Side-chain swaps in a nanobody against an antibiotic biosynthesis monooxygenase

A methionine, held on a helix between a phenylalanine and a nearby lysine, marked the site addressed on the target, an antibiotic biosynthesis monooxygenase from Alphaproteobacteria. All structures, and all effects of swaps on binding, were computed rather than measured.

Target sequence: MTHTFFNIITLPEGDDTEALKAWAAVGDWMEQQPGFLGSTLYRNRRQPNTLINKGRYETEDSFMASVKNPEFQRLSQVLTDLGVERLAGLYDEIKSFGAGGN

Starting nanobody: QVQLQESGGGLVQAGGSLRLSCAASGHTSRIKAVGWFRQAPGKEREFVGAIILRFDITSYADSVKDRFTISRDNAKNTVYLEMNNLKPEDTAVYYCAAETFADFFLDEADLYQYWGQGTQVTVSS

The predicted pose of the binder on its target:
């Protein structure tokens, strides 16, 4: 069973090069952590300073160990200092709808 | 740098009410959430409730749900904990804490970077 994490991200207006570099640094660090199953960062086509990150983890404990790590907190503070806003959480599936019938 | 100061603690009889204040100073724009925690003598620190400031989303521990309410006054950089129908088991030192980002569990004390000194709440039977 995997645990799905979403982060709704608002970048500062204007040049987001440093913010995206700082995000990549968090991603690079997270790739090395036990229990990380991957993540994908998406950009809103109509509101390009709005991003969503979808991440997957083996267990809630592995996710918590990563975010409690001082290195994660240090890397994450770089984003805050650049003006990046985030709203994050673990999500449970409520409903799922399939394409293609039976 | 962020500094937090609690106030409003004291002695109250069971069934009574108190309002705690958590005043923030310094670089308050860095604060994304404020949590309330408490610790009774000989017990582990426990989560009471928290607020995500940008969205006014609140979360509470089951033991205080429906009795405690978190609100804020943005103009004063202050978060409040309204405690109603107090019980002797609510007796503790109450702490406010602030986190500046990447905290996905508001009830996890290790994810808060700034802490006040605490205010004593004593509920007599």
């Amino acid at each position: 069973m995997t645990h799905t994490f979403f982060n709704i991200i608002t970048l500062p207006e204007g040049d987001d090069t440093e913010a995206l570099k700082a995000w990549a640094a968090v991603g690079d660090w997270m790739e090395q952590q036990p229990g990380f199953l991957g993540s994908t960062l998406y950009r809103n086509r109509r509101q390009p300073n709005t991003l969503i990150n979808k991440g997957r983890y083996e267990t809630e404990d592995s996710f918590m160990a990563s975010v409690k790590n001082p290195e994660f907190q240090r890397l994450s503070q770089v984003l805050t200092d650049l003006g990046v806003e985030r709203l994050a959480g673990l999500y449970d599936e409520i409903k799922s709808f399939g394409a293609g019938g039976n | 740098q962020v500094q937090l100061q609690e106030s409003g603690g004291g002695l109250v009889q069971a069934g009574g009410s108190l309002r705690l204040s958590c005043a923030a100073s310094g670089h308050t724009s860095r604060i994304k959430a404020v949590g309330w925690f408490r610790q009774a003598p000989g017990k582990e620190r426990e989560f009471v409730g928290a607020i995500i400031l940008r969205f006014d989303i609140t979360s509470y521990a089951d033991s205080v749900k429906d009795r405690f309410t978190i609100s804020r006054d943005n103009a004063k950089n202050t978060v409040y904990l309204e405690m109603n129908n107090l019980k002797p088991e609510d007796t503790a030192v109450y702490y406010c804490a602030a986190e500046t980002f990447a905290d996905f569990f508001l009830d996890e004390a290790d994810l808060y970077q700034y802490w006040g000194q605490g205010t004593q709440v004593t509920v007599s039977s």

Numbering ran sequentially along each chain, without an antibody scheme. In the starting model, binder CDR3 residues F104, F105, E108 and L111 covered the target helix carrying F63, M64, V67 and K68, while T100 hydrogen-bonded to target Q77 and T80. In CDR1, R30 and K32 formed salt bridges with target D81 and E85, respectively. In CDR2, R54 and F55 rested on target strand residues E85 and L87. Each mutant was built from, and compared with, the current lead, meaning the best design up to that point.

The mutant with R54L in CDR2 and F101S in CDR3 was expected to have lower affinity. Binder R54 had lain against target E85, and F101 had grazed S76, T80 and R86. The swaps removed a positive charge beside an acid and an aromatic ring, but the mutant could not be placed reliably, so its contacts were unknown.

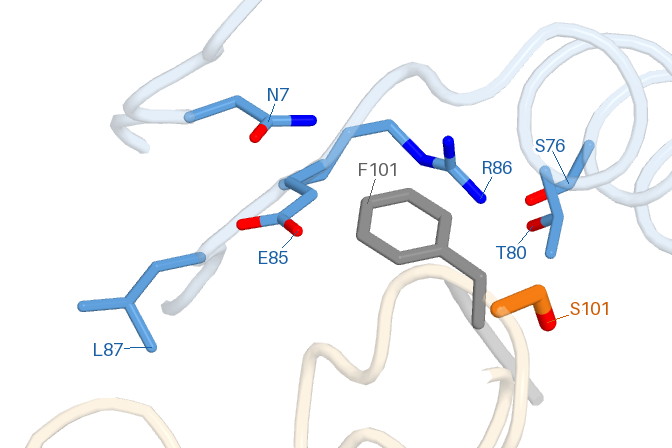
F101S near target S76, T80 and R86, with the old side chain gray, the new one orange and target residues blue. These views use one predicted model apiece and draw its polar contacts as dashes; only those that persist from model to model count as bonds in the text.

Pairing R54L with the CDR3 swap A102V also appeared to compromise binding in the prediction. Binder A102 had only brushed target S76, and no dependable placement emerged for valine. The shared loss of arginine beside target E85 was a plausible cause, although R54L was never tested alone.

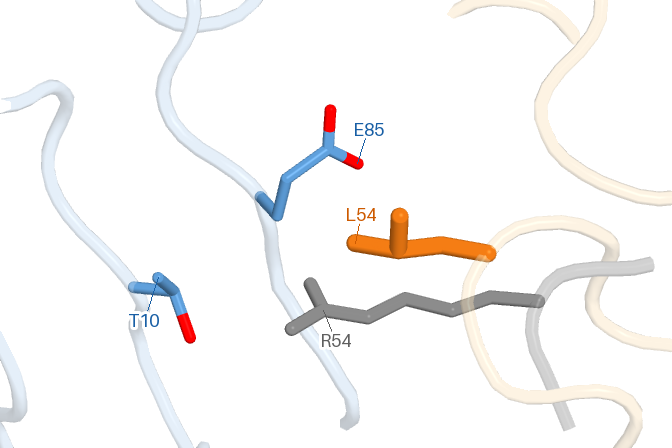
R54L beside target T10 and E85.

F101W with A109E, both in CDR3, was predicted to improve affinity greatly, and this mutant became the current lead. Where phenylalanine had made glancing contact, tryptophan settled against target F72, Q73 and S76. Binder A102 gained contact with target L87 and a backbone hydrogen bond to A88, while F104 left target F5, V67 and F72. Position 109 had no steady contact before or after. The larger ring probably helped reseat the loop, though a contribution from E109 could not be excluded.

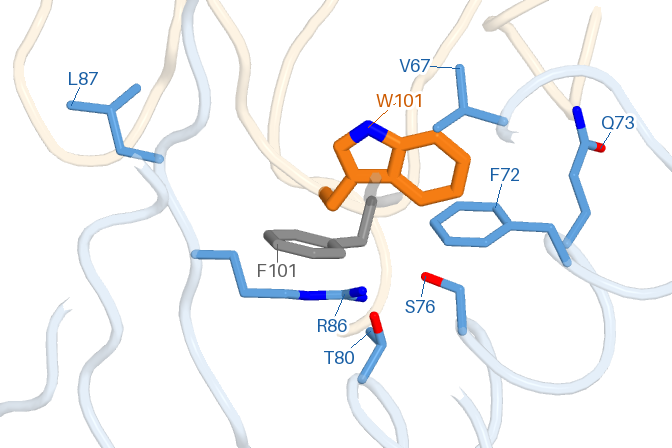
F101W among target V67, F72, Q73 and S76.

With I52E in CDR2 and E108L in CDR3, the binder was predicted to bind much less strongly. I52 had lightly touched target L87, and E108 had lain on M64 while forming a salt bridge with K68. The mutant's position was uncertain. Both placing a charge beside leucine and removing one beside lysine could have been costly.

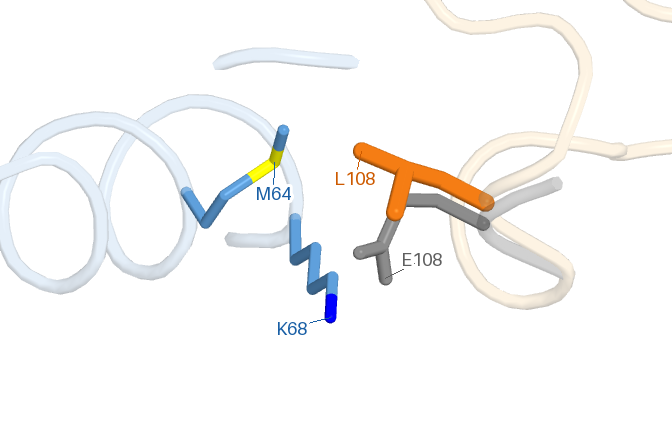
E108L, overlaid on the earlier design's pose, beside target M64 and K68.

Modeling suggested that D103N with F105I, both in CDR3, loosened binding greatly. Binder D103 had contacted target A88, and F105 had covered F5, F63, M64, G89 and L90. No reliable complex was obtained. A shorter, branched isoleucine seemed a poor replacement for a flat ring on so broad a hydrophobic patch, but this mutant did not separate the swaps.

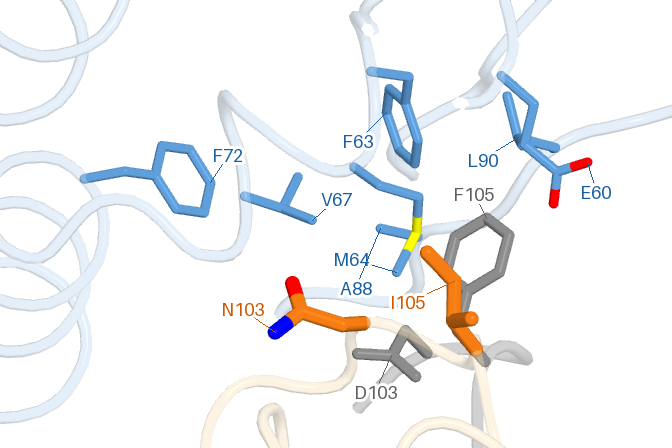
F105I and D103N near target F63, M64, A88 and L90.

R54Y with the CDR3 swap D110G was expected to lower affinity sharply. In the current lead, R54 hydrogen-bonded to target T10 and lay against E85, while D110 formed a salt bridge with K68. The new arrangement was unresolved, but each swap removed a charge that complemented its target neighbor.

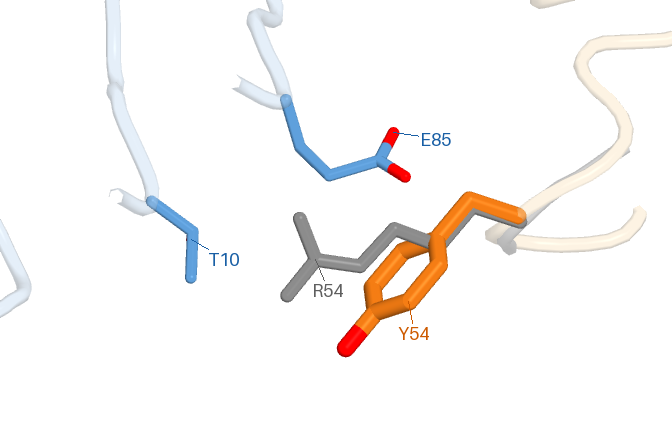
R54Y, overlaid on the earlier design's pose, beside target T10 and E85.

I57K in CDR2 with W101L appeared to compromise modeled binding severely. Binder I57 had no consistent target contact, whereas W101 sat against target F72, Q73 and S76. Loss of the large ring was thus the likelier cause, although the mutant could not be positioned with confidence.

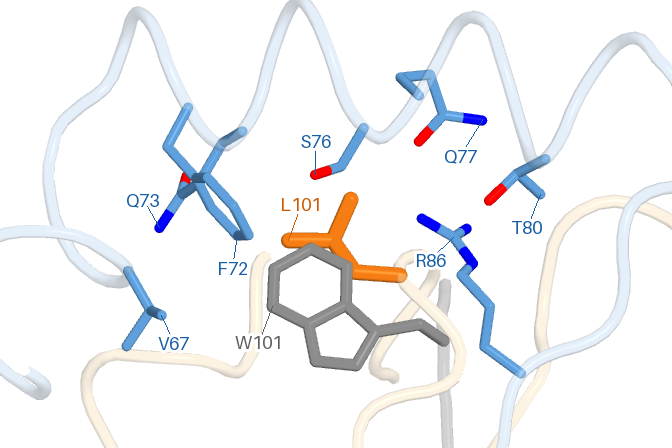
W101L near target F72, Q73 and S76.

W101G with D103F likewise weakened predicted affinity greatly. Glycine left no side chain to meet target F72, Q73 and S76, and phenylalanine added bulk where D103 had met A88. With no trustworthy model of the complex, the effect of either change remained an inference.

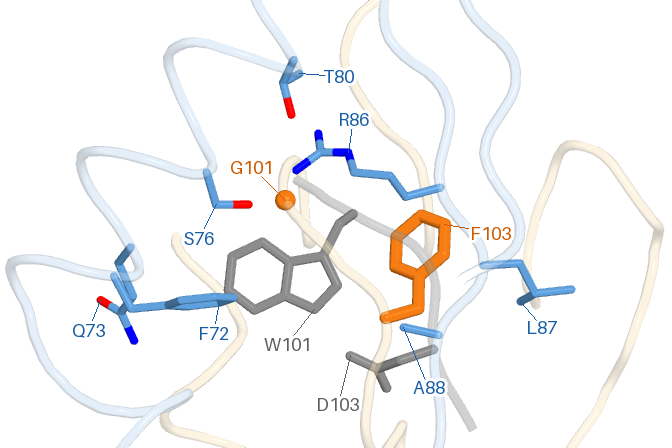
W101G and D103F near target F72, Q73, S76 and A88.

Given F55Y in CDR2 and E99K in CDR3, the binder was predicted to bind more strongly, and both swaps entered the current lead. Tyrosine rested on target L87 as phenylalanine had, and position 99 made no steady contact with either charge. Binder R54 lost its hydrogen bond to target T10, and A102 lost contact with L87. These contacts did not explain the gain.

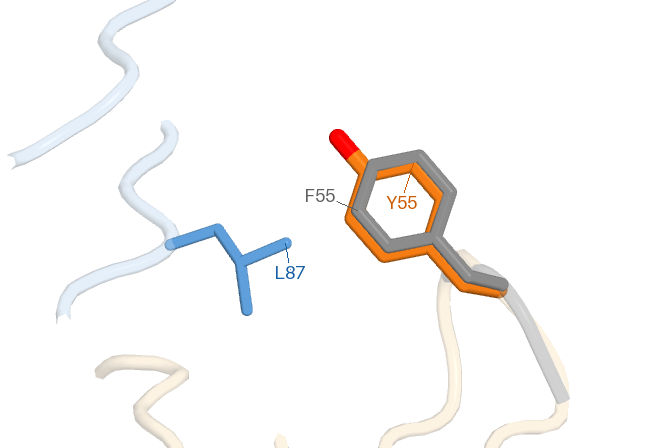
F55Y against target L87.

The modeled complex indicated that F105G with D110L loosened binding greatly. F105 had covered target F63, M64, G89 and L90, whereas glycine only skimmed M64. L110 stayed against target K68 and gained a backbone hydrogen bond to Q73, but the binder shifted, losing the salt bridge from R30 to target D81 and the close contact of K32 and R54 with E85. The missing ring may have been an anchor for the whole pose.

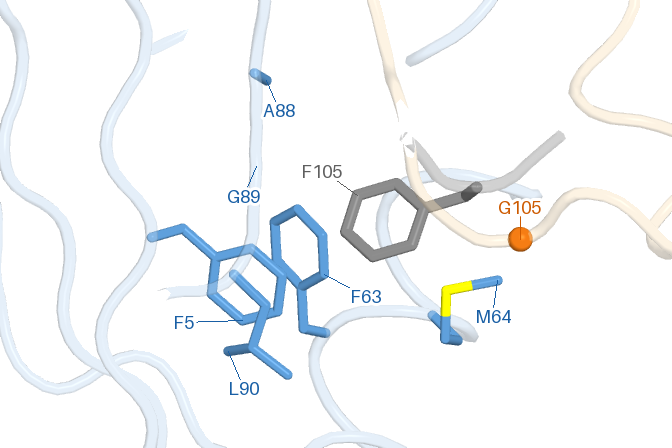
F105G near target F63, M64, G89 and L90.

D103F with F105Y was expected to leave affinity about intact, and the current lead was retained. Position 103 expanded from target A88 alone to F63, M64, V67 and G89 as well. Y105 kept target M64 and L90, gave up F63 and G89, and hydrogen-bonded to E60. Binder W101 traded target Q73 and S76 for V67 and A88. The two new rings appeared to share the patch without net benefit, which suggested that D103F alone had not caused the earlier drop with W101G.

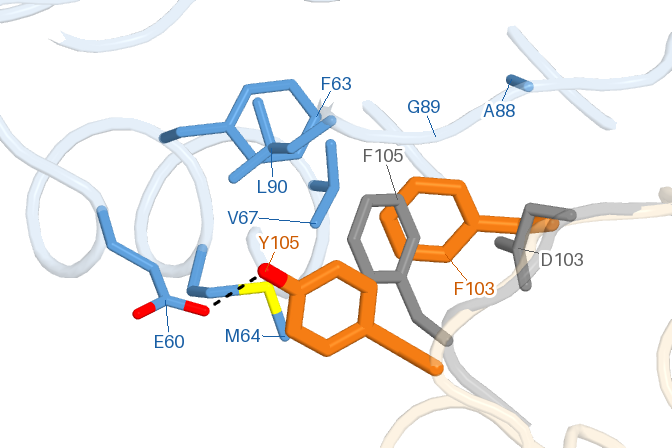
F105Y and D103F among target E60, F63, M64, V67 and L90.

W101Q with A102M appeared to reduce computed binding. Glutamine only grazed target F72, Q73, S76 and R86, all of which tryptophan had contacted firmly. M102 lay against target R86 and L87 but lacked alanine's backbone hydrogen bond to A88. The salt bridge to target E85 passed from binder K32 to R54. The new contacts apparently did not make up for those lost.

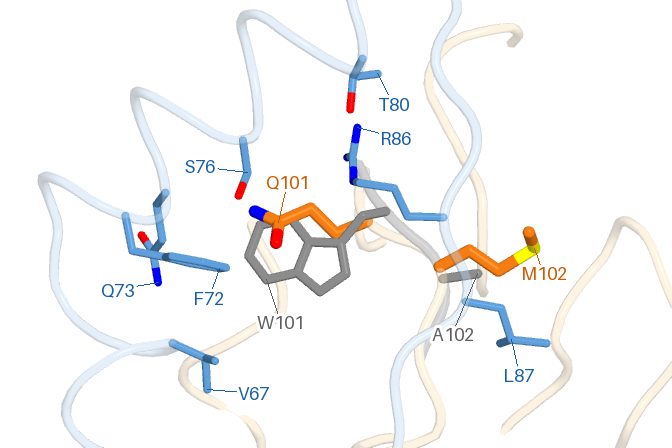
W101Q and A102M near target F72, S76, R86 and L87.

W101M with F105L weakened predicted affinity by a wide margin. Methionine kept target F72 and R86 but lost Q73 and S76, and leucine kept F63 and M64 but lost G89 and L90. Although binder F104 picked up target G89, hydrophobic character alone seemed insufficient, since each replacement covered less than the ring before it.

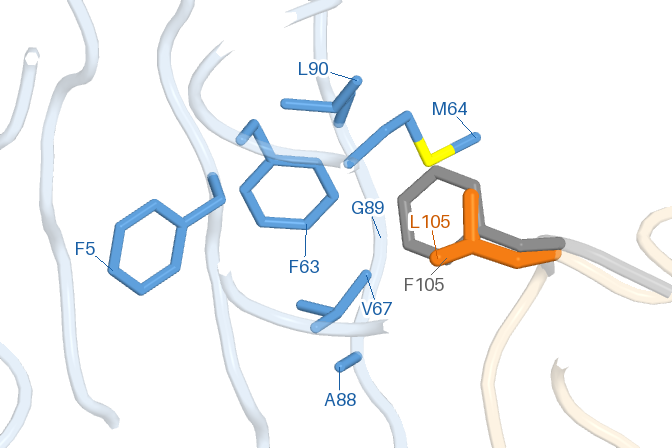
F105L near target F63, M64, G89 and L90.

With Y55F and the CDR3 swap F104Y, the binder was predicted to bind about as strongly, and neither swap was kept. Both positions still contacted target L87, position 104 retained its backbone hydrogen bond to A88, and R54 regained its bond to target T10. A hydroxyl seemed optional on either ring, hinting that E99K had contributed to the earlier gain, though opposing effects could have canceled here.

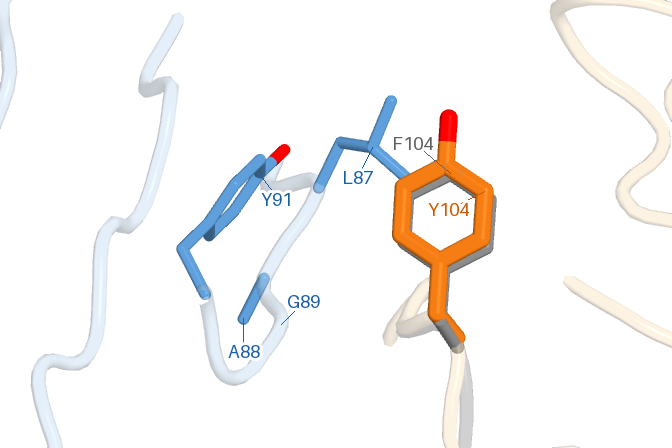
F104Y beside target L87, A88, G89 and Y91.

In the model, F105I with L111S in CDR3 loosened binding greatly. Isoleucine contacted target F63, M64 and V67 but no longer reached G89 and L90. Serine lost the hold that L111 had on target V67 and K68. Both swaps shrank hydrophobic side chains, and either could have driven the decline.

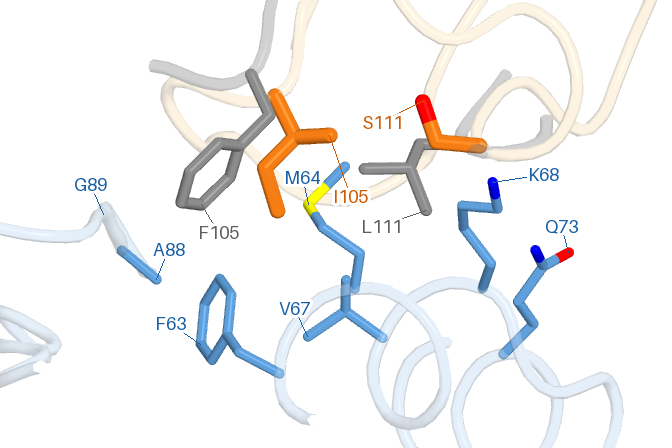
F105I and L111S near target F63, M64, V67 and K68.

D103N with D110E was expected to raise affinity, and this mutant became the current lead. N103 kept aspartate's contact with target A88. D110 had by then only lain against target K68, whereas the longer glutamate also formed a salt bridge. Binder W101 exchanged target Q73 and S76 for V67 and A88, and A102 regained L87. The restored charge pair was a plausible source of the gain, but was not isolated from D103N. The result also pointed to F105I as the likelier liability when it had accompanied D103N.

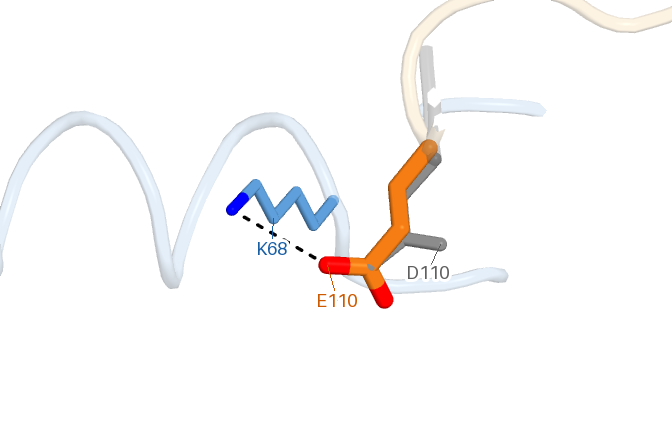
D110E beside target K68.

This mutant was the best design overall, with a confidently modeled interface and predicted binding far stronger than that of the start. It carried F55Y, E99K, F101W, D103N, A109E and D110E.

Final nanobody: QVQLQESGGGLVQAGGSLRLSCAASGHTSRIKAVGWFRQAPGKEREFVGAIILRYDITSYADSVKDRFTISRDNAKNTVYLEMNNLKPEDTAVYYCAAKTWANFFLDEEELYQYWGQGTQVTVSS

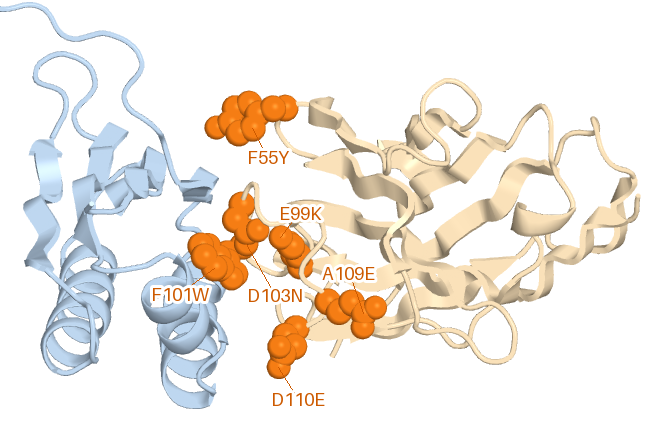
The whole final complex, with the target pale blue, the binder pale orange and side chains that differ from the start as orange spheres.

Overall, the predictions favored two large aromatic anchors in CDR3: tryptophan at 101 against target V67, F72, R86 and A88, and phenylalanine at 105 across F63, M64, G89 and L90. Tyrosine at 105 was tolerated alongside F103. Between the anchors, binder A102 and F104 made backbone hydrogen bonds with target A88, and either phenylalanine or tyrosine at 55 and 104 suited L87. Around this core, the favored design placed acids at 108 and 110 against target K68, leucine at 111 on V67 and K68, and threonine at 100 by Q77 and T80. Its basic residues R30, K32 and R54 faced target D81 and E85.

The predictions disfavored non-aromatic side chains at 101 or 105, replacement of R54, and loss of the acids facing target K68. Mutants with a charge at 52 or a small polar residue at 111 also fared poorly. Because swaps were always made in pairs, these preferences were best supported at 101 and 105, where several different replacements pointed the same way.